Designing a nanobody against the UPF0173 metal-dependent hydrolase CMJ57_05685

Target sequence, the hydrolase CMJ57_05685 from Planctomycetota: MPLKITYHGHSTFLLDDGTHRLLLDPFHDDNPSCTTPAEAIQCTHILVSHGHEDHMADAANIALRCKATVFATHEITTYLGEQGVTDLEPGNTGGCIQAPFGSIDFTPALHSSSFQGRYMGDPLGAVITMGGHRTYFAGDTALFSDMKLIKTLYRPDIAILPIGDRFTMGPKHAAMAAEWISPRLVIPCHYNTWDPIRVDHQLFNPAGIETRFLEPGQTLETESIS

Starting nanobody sequence: EVQLVESGGGVVQPGGSLRLSCAASGFDIELYDMYWYRQAAGIERELIASIFMSNFTFYVDSVKGRFTISRDNSENTMYLQMNSLRAEDTGLYYCAAEPRGAAAAPSRGDNDYWGQGTLVTVSS

The two are predicted to dock like this:
């Protein structure tokens, strides 16, 4: 039942419960922070939070090669279907999809979602029930007061939050989000990939919450969390 | 004032080359996803190449291997190098820009800015 969380840089994560492998926001080959090529990834499922290139670039090729099930908005799954992906599970904000590993509850995110001028649905976060944990993957988002509902509705014990500023929360706003959500563990992401989102990550210091700054390629095993 | 201005179009024989430029003013192209579209007579405008903020590039199959998109952030200019041109490449070429990250409201996914186009004619 332990969950392994591997960070691949930017917002790309692999969640592994020993049987299922859920890849979040696949961005490998053109990700300056990623050390693992897309062709080396094995997964059973993919979640795409929104349609920006830096969250979706490797979704189709990995899904096709791995025959993976893809969770995303209707608009993103329609696009991936046009690329030949067949195992598609569309959802939307506030909905829940049951999965072999547990479930995905889609949450609001305040951002945009488009690809090459095409509308890709609303940007999403998600609470992922997998491996005995509830992981809030916020996606790209501003700080907004309804993030307090994430705690109330889902009580995640792990949160993955963007801290890169400019296009999302910066470190101080994300620390406030982490404190509102009150997970046992927070993993910052979406920072220092490019100059426009370069931040002093030490400014991310949410009170009373264990913070893990992962290096690309690093795996965290949840048995090490007290 | 926000502007995108294409240049470098012209008449060329099959097998020839052209380099298109897209000069931007009023915003920094480094913060945008940038695109080339083309429109042949009587046909809807089609995306042909993309360069993302990450510098990842994408090409449709009909131009892959023949066209190269690039940008120079210090000159605030995007380029399209077109080699091995064919008659079917004839058309009006547009550049476009699309922002990443939005304010508090959902986006509809439209490109923010468009140029007026530069004409490329491939004929013998």
């Amino acid at each position: 039942m332990p969950l392994k969380i591997t960070y691949h840089g930017h917002s790309t994560f692999l969640l592994d419960d020993g049987t299922h492998r859920l890849l979040l926001d696949p961005f490998h080959d053109d990700n300056p922070s990623c050390t693992t090529p897309a062709e080396a990834i094995q997964c059973t499922h993919i979640l795409v939070s929104h349609g920006h290139e830096d969250h979706m670039a490797d979704a189709a090729n990995i899904a096709l090669r791995c025959k993976a099930t893809v969770f995303a908005t209707h608009e993103i799954t329609t696009y991936l279907g046009e690329q030949g992906v067949t195992d598609l599970e569309p959802g939307n904000t506030g909905g829940c999809i049951q999965a072999p590993f547990g479930s995905i509850d889609f949450t609001p995110a305040l951002h945009s979602s488009s690809f090459q001028g095409r509308y890709m649905g609303d940007p999403l976060g998600a609470v992922i029930t997998m491996g005995g944990h509830r992981t809030y993957f916020a996606g790209d988002t501003a700080l907004f007061s309804d993030m307090k509902l994430i705690k109330t509705l889902y009580r995640p014990d792990i949160a993955i939050l963007p801290i890169g500023d400019r296009f999302t929360m910066g470190p101080k706003h994300a620390a406030m989000a982490a404190e509102w959500i009150s997970p046992r563990l927070v993993i910052p992401c979406h920072y220092n990939t490019w100059d426009p989102i370069r931040v002093d990550h030490q400014l991310f210091n949410p009170a009373g919450i264990e913070t893990r700054f992962l290096e690309p390629g690093q795996t965290l095993e949840t048995e090490s969390i007290s | 004032e926000v502007q995108l201005v294409e240049s470098g179009g012209g008449v060329v024989q099959p097998g020839g080359s052209l380099r298109l430029s897209c000069a931007a003013s009023g915003f920094d192209i480094e913060l945008y996803d940038m695109y080339w579209y083309r429109q042949a007579a009587g046909i809807e405008r089609e995306l042909i190449a993309s360069i993302f903020m990450s510098n990842f590039t994408f090409y449709v199959d009909s131009v892959k291997g023949r066209f190269t998109i690039s940008r120079d952030n210090s000159e605030n200019t995007m380029y399209l190098q077109m080699n091995s041109l064919r008659a079917e490449d004839t058309g009006l070429y547009y550049c476009a820009a699309e922002p990443r990250g939005a304010a508090a409201a959902p986006s509809r996914g439209d490109n923010d800015y468009w140029g007026q186009g530069t004409l490329v004619t491939v004929s013998s």

The target site lies in loops, apart from the helical Ala57. It includes acidic residues (Asp30, Glu53, Asp54), ring-shaped side chains (Phe27, His52, Phe167, Trp194, Pro196), the basic Arg166, and most of the stretch from His111 to Tyr119. Residues are numbered sequentially along each chain, not by an antibody scheme.

All structures and outcomes described here are computed predictions, not laboratory measurements. Each design is made from the current lead, the best so far, and compared with it. The first lead is the starting nanobody, which has no reliable pose on the target and so no assignable contacts.

Design 1. The nanobody receives tyrosine in place of Phe52 in CDR2, with asparagine in place of Arg100 and arginine in place of Ser107 in CDR3. Together these mutations are expected to reduce affinity. The pose remains uncertain, so no contact explains the loss.

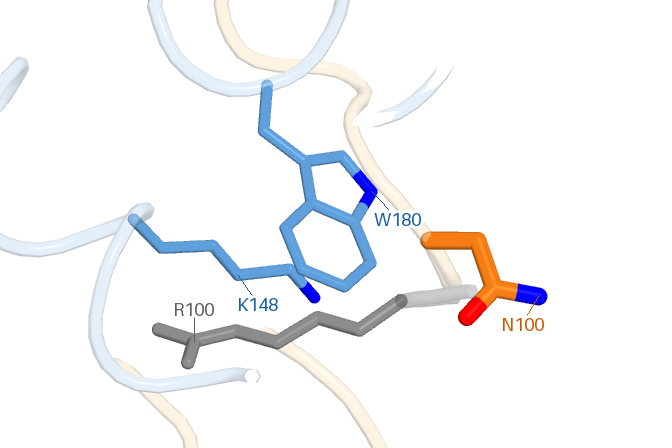
Asparagine (new side chain, orange) in place of Arg100 (old side chain, gray) near target Lys148 and Trp180 (blue), with the old binder laid onto the new pose. Dashes in these pictures mark polar contacts in a single prediction; the discussion ignores those that don't recur across predictions.

Design 2. Leucine in place of Asn111 exchanges a polar CDR3 side chain for a hydrophobic one of similar size. The modelled interface deteriorates. With no dependable pose, the cause is unknown.

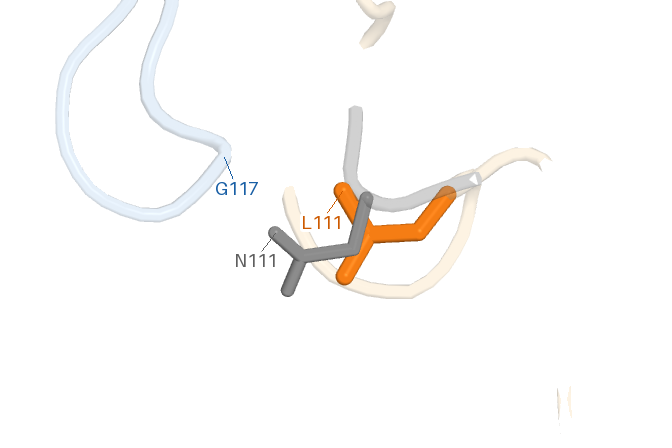
Leucine in place of Asn111, with target Gly117.

Design 3. Lysine in place of Phe58 puts a long, positively charged side chain where CDR2 had an aromatic ring. Predicted affinity falls, and the nanobody still cannot be placed with confidence.

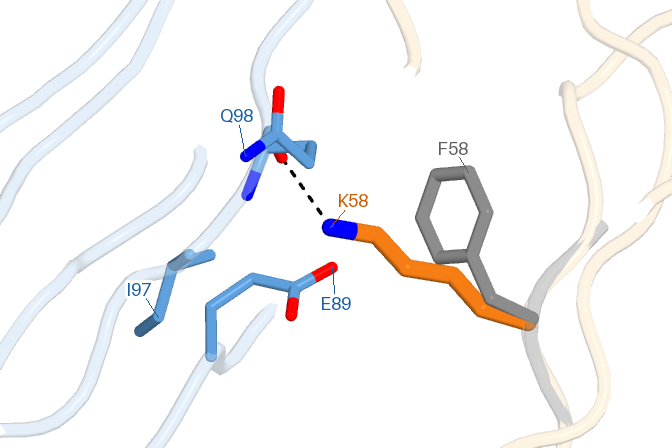
Lysine in place of Phe58 near target Glu89, Ile97 and Gln98, with the old binder superimposed on the new pose.

Design 4. Tyrosine in place of Phe52, now alone, adds a hydroxyl to this CDR2 ring. The mutation is expected to reduce affinity. Phenylalanine is thus preferred in this background, although the unsettled pose cannot show why.

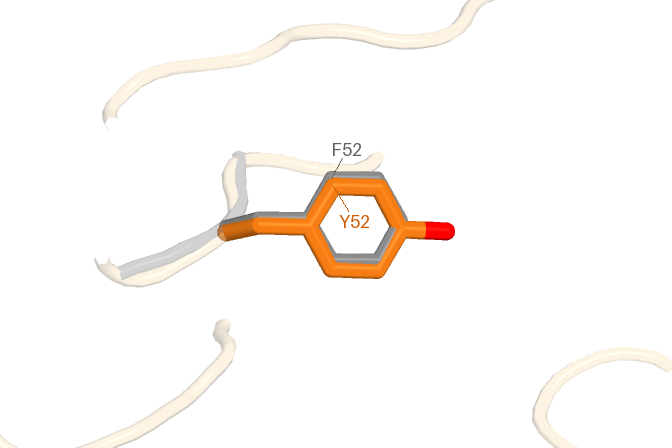
Tyrosine in place of Phe52, with the old binder laid onto the new pose.

Design 5. Glycine in place of Arg108 removes a charge from CDR3 and gives its backbone more freedom. The modelled interface deteriorates. A looser loop may be responsible, but there are no trustworthy contacts to test that idea.

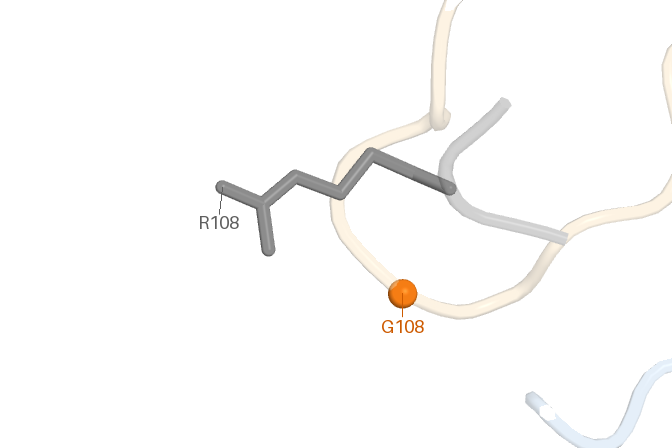
Glycine in place of Arg108, with the old binder superimposed on the new pose.

Design 6. Each CDR takes a mutation: glutamine in place of Leu31, tyrosine in place of Ser54 and glutamine in place of Asp110. Predicted affinity drops, with the pose still unresolved and the separate effects unknown. The starting nanobody remains the current lead.

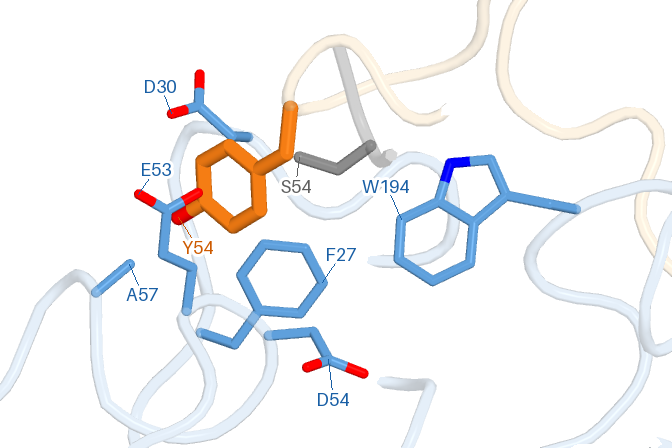
Tyrosine in place of Ser54, with target Phe27, Asp30, Glu53, Asp54, Ala57 and Trp194.

Design 7. Leucine in place of Phe58 keeps this CDR2 position hydrophobic but makes it smaller. The modelled interface improves greatly, and this design becomes the current lead. A defined pose appears, with Leu58 resting against target Phe115. Since lysine fared poorly here, removing the ring is not sufficient; a compact, uncharged side chain may be what lets CDR2 settle beside the target loop.

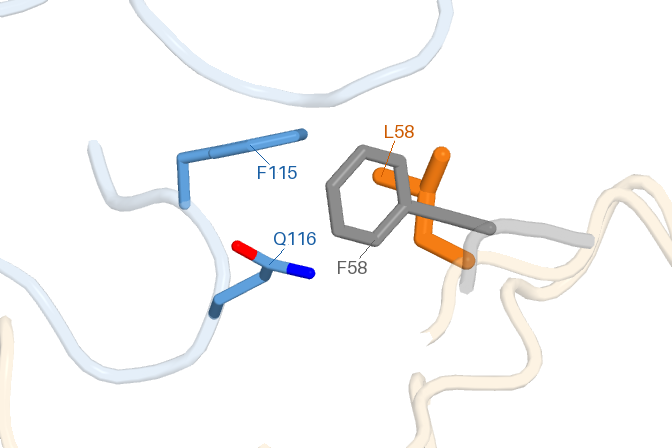
Leucine in place of Phe58, with target Phe115 and Gln116.

Design 8. CDR3 receives threonine in place of Gly101, leucine in place of Asn111 and leucine in place of Asp112. In the lead, Gly101 makes a backbone hydrogen bond with target Ser112, Asn111 grazes target Gly117, and Asp112 has no lasting contact. The combination is expected to enhance affinity, and all three mutations are carried forward.

Thr101 keeps the backbone bond and also meets target Phe167. Leu111 lies along target Gly117, Arg118 and Tyr119, and Leu112 rests on Gly117. Meanwhile, nanobody Arg100 loses a salt bridge with target Glu53 but gains a backbone hydrogen bond with Ser112 and contact with Phe167. Broader nonpolar packing probably helps, though no single mutation can take the credit. Leu111 alone was unfavorable in design 2, so its effect may depend on an established pose or on its neighbors.

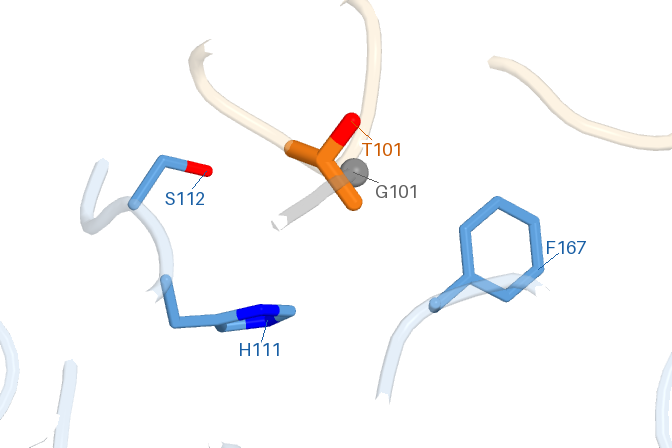
Threonine in place of Gly101, with target His111, Ser112 and Phe167.

Design 9. Arginine in place of Glu30 reverses the charge of a CDR1 residue that leans on target Pro196. Predicted affinity is essentially unchanged, and the lead keeps Glu30. Arg30 only brushes the proline, which suggests that neither this contact nor the charge matters much.

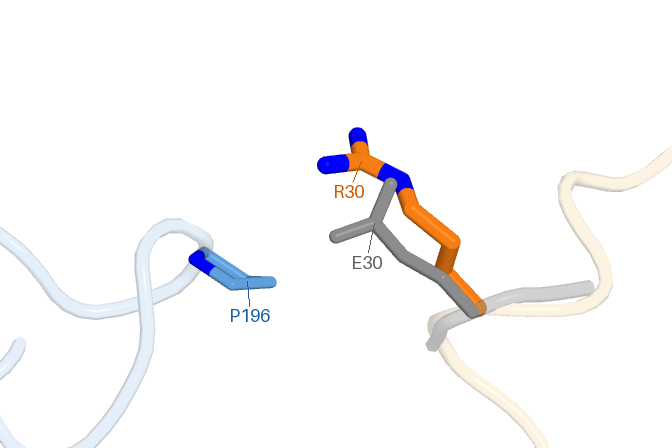
Arginine in place of Glu30, with target Pro196.

Design 10. Arginine in place of Met53 alters a CDR2 residue that nestles against target Phe167 and Trp194. The modelled interface deteriorates sharply. Arg53 forms a salt bridge with target Asp54 and still touches Phe167, but loses Trp194. The new ion pair apparently cannot repay the cost of putting a charged group where methionine covered aromatic surface.

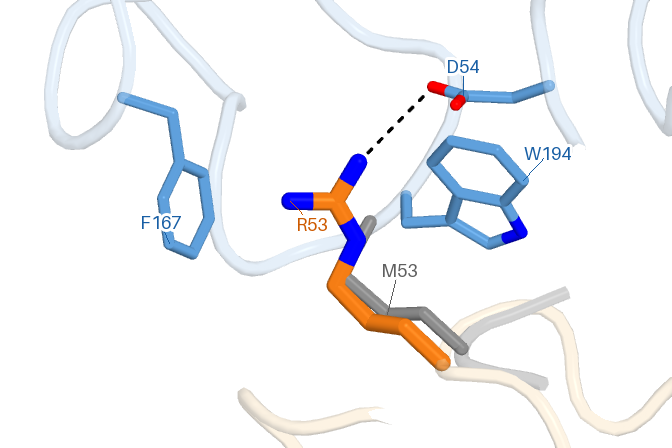
Arginine in place of Met53, with target Asp54, Phe167 and Trp194.

Design 11. This design has valine in place of Asp33 in CDR1, valine in place of Ser54 in CDR2 and alanine in place of Arg100 in CDR3. Asp33 has no steady partner, while Ser54 hydrogen-bonds to target Glu53 and touches Trp194. Arg100 lies against target His52 and Phe167, with a salt bridge to Asp54 and a backbone hydrogen bond to Ser112. A large loss of affinity is predicted, and the pose becomes unreliable. Valine cannot supply serine's hydroxyl, nor alanine the reach and charge of arginine. Either loss could be responsible, and an indirect role for Asp33 is not excluded.

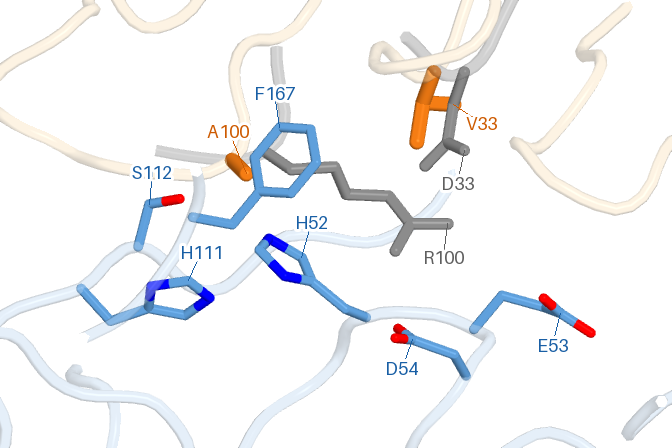
Alanine in place of Arg100 and valine in place of Asp33, with target His52, Glu53, Asp54, His111, Ser112 and Phe167.

Design 12. CDR2 takes histidine in place of Ser54, lysine in place of Phe56 and asparagine in place of Leu58. In the lead, Ser54 engages target Glu53 and Trp194, Phe56 sits against Asp30 and Glu53, and Leu58 now only skims Phe115 and Gln116. Predicted affinity holds about level, so the lead stands.

His54 preserves the serine's contacts and packs against target Phe27 and Glu53. Lys56 forms a salt bridge with target Asp30 but leaves Glu53, and Asn58 just reaches Gln116. Elsewhere, nanobody Tyr37 gains a hydrogen bond to the backbone of target Gln116, and Leu111 meets target Ser114. Gains and losses may cancel. The tolerance of asparagine also suggests that modest size matters more than hydrophobic contact at position 58.

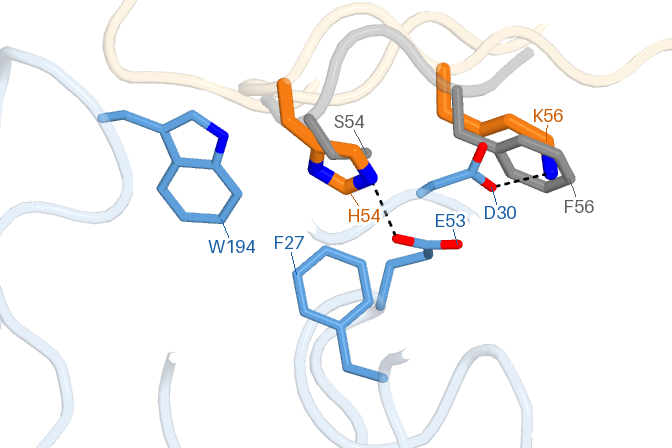
Histidine in place of Ser54 and lysine in place of Phe56, with target Phe27, Asp30, Glu53 and Trp194.

Design 13. Arginine in place of Phe56 changes only the CDR2 residue lying against target Asp30 and Glu53. The modelled interface improves, making this design the current lead. Arg56 keeps that packing, forms salt bridges with both acids and extends to target Ala57. Its broad guanidinium group probably suits this acidic patch better than a neutral ring, and spans it as the lysine of design 12 does not. The bond from nanobody Tyr37 to the backbone of target Gln116 appears here too.

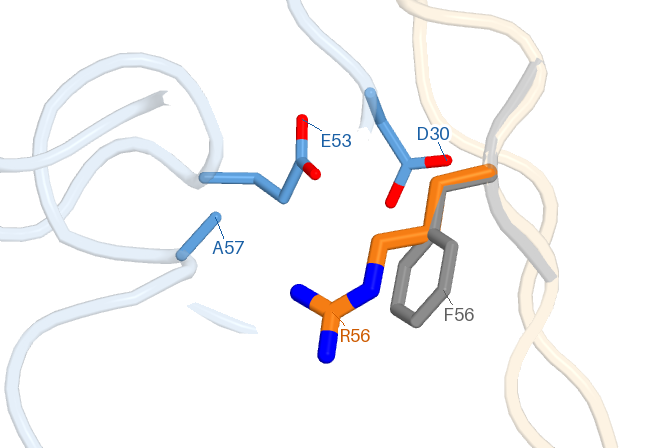
Arginine in place of Phe56, with target Asp30, Glu53 and Ala57.

Design 14. Tyrosine in place of Phe52 in CDR2 accompanies leucine in place of Glu98 and glutamine in place of Arg100 in CDR3. Phe52 contacts target Glu53, Phe115 and Gln116, and Glu98 hydrogen-bonds to target Ser114 and the backbone of Gly117. Arg100 engages target His52, Asp54, His111, Ser112 and Phe167. These mutations are expected to reduce affinity severely, and no credible pose survives. Losing the glutamate's hydrogen bonds and the arginine's salt bridge is a plausible cause, but tyrosine was unfavorable alone in design 4 and may contribute.

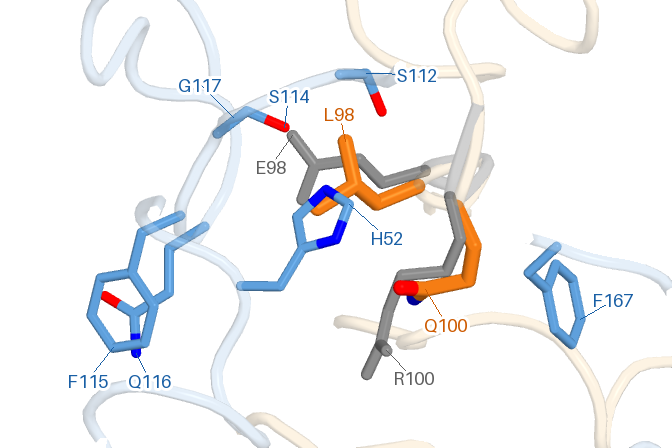
Glutamine in place of Arg100 and leucine in place of Glu98, with target His52, Ser112, Ser114 to Gly117, and Phe167.

Design 15. Arginine in place of Leu31 changes a CDR1 residue packed against target Arg166, Phe167 and Pro196. Predicted affinity declines, and leucine stays. Arg31 still touches Arg166 and Phe167, but loses Pro196 and brings its positive charge close to that of Arg166. Repulsion and poorer packing are the likely costs.

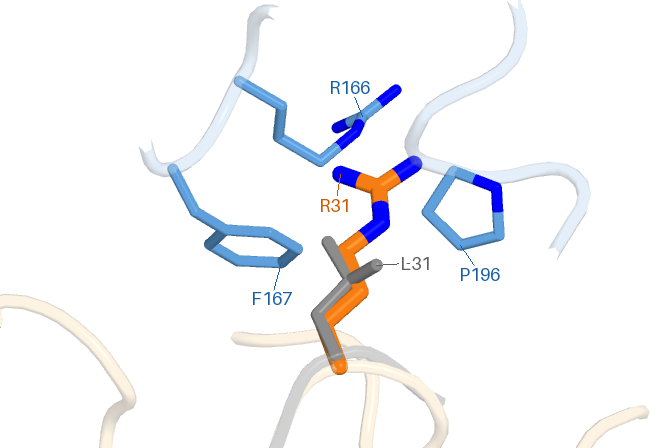
Arginine in place of Leu31, with target Arg166, Phe167 and Pro196.

The best design overall is design 13, which differs from the start by Arg56, Leu58, Thr101, Leu111 and Leu112. Its interface is modelled with confidence, and it is predicted to be far better than the starting nanobody.

Final nanobody sequence: EVQLVESGGGVVQPGGSLRLSCAASGFDIELYDMYWYRQAAGIERELIASIFMSNRTLYVDSVKGRFTISRDNSENTMYLQMNSLRAEDTGLYYCAAEPRTAAAAPSRGDLLYWGQGTLVTVSS

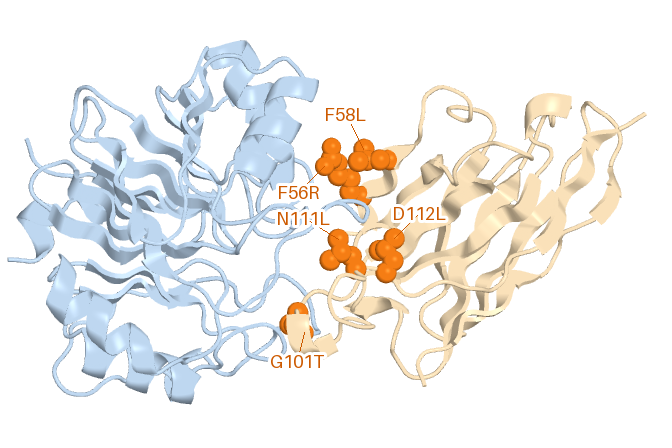
The whole final complex, with the target pale blue, the nanobody pale orange and the side chains that differ from the start as orange spheres.

The predictions favor a binder that matches each part of this site separately. At the target's acids they favor arginine, with Arg56 spanning Asp30 and Glu53 and Arg100 pairing with Asp54, although Arg100 is never mutated alone. Against target Phe167, Trp194 and Pro196, they favor the hydrophobic Leu31 and Met53. Along the target loop from His111 to Tyr119, the preferred design combines packing by Phe52, Leu47, Leu111 and Leu112 with hydrogen bonds from Tyr35, Tyr37, Ser50, Glu98 and Thr101. Nanobody position 58 appears to need a compact, uncharged residue even though it makes little contact, whereas position 30 accepts either charge.

The predictions disfavor arginine at nanobody positions 31 and 53, phenylalanine or lysine at 58, tyrosine at 52, and combinations that remove Arg100, with or without Glu98. Added positive charge is favored where it meets acids and preserves the existing packing.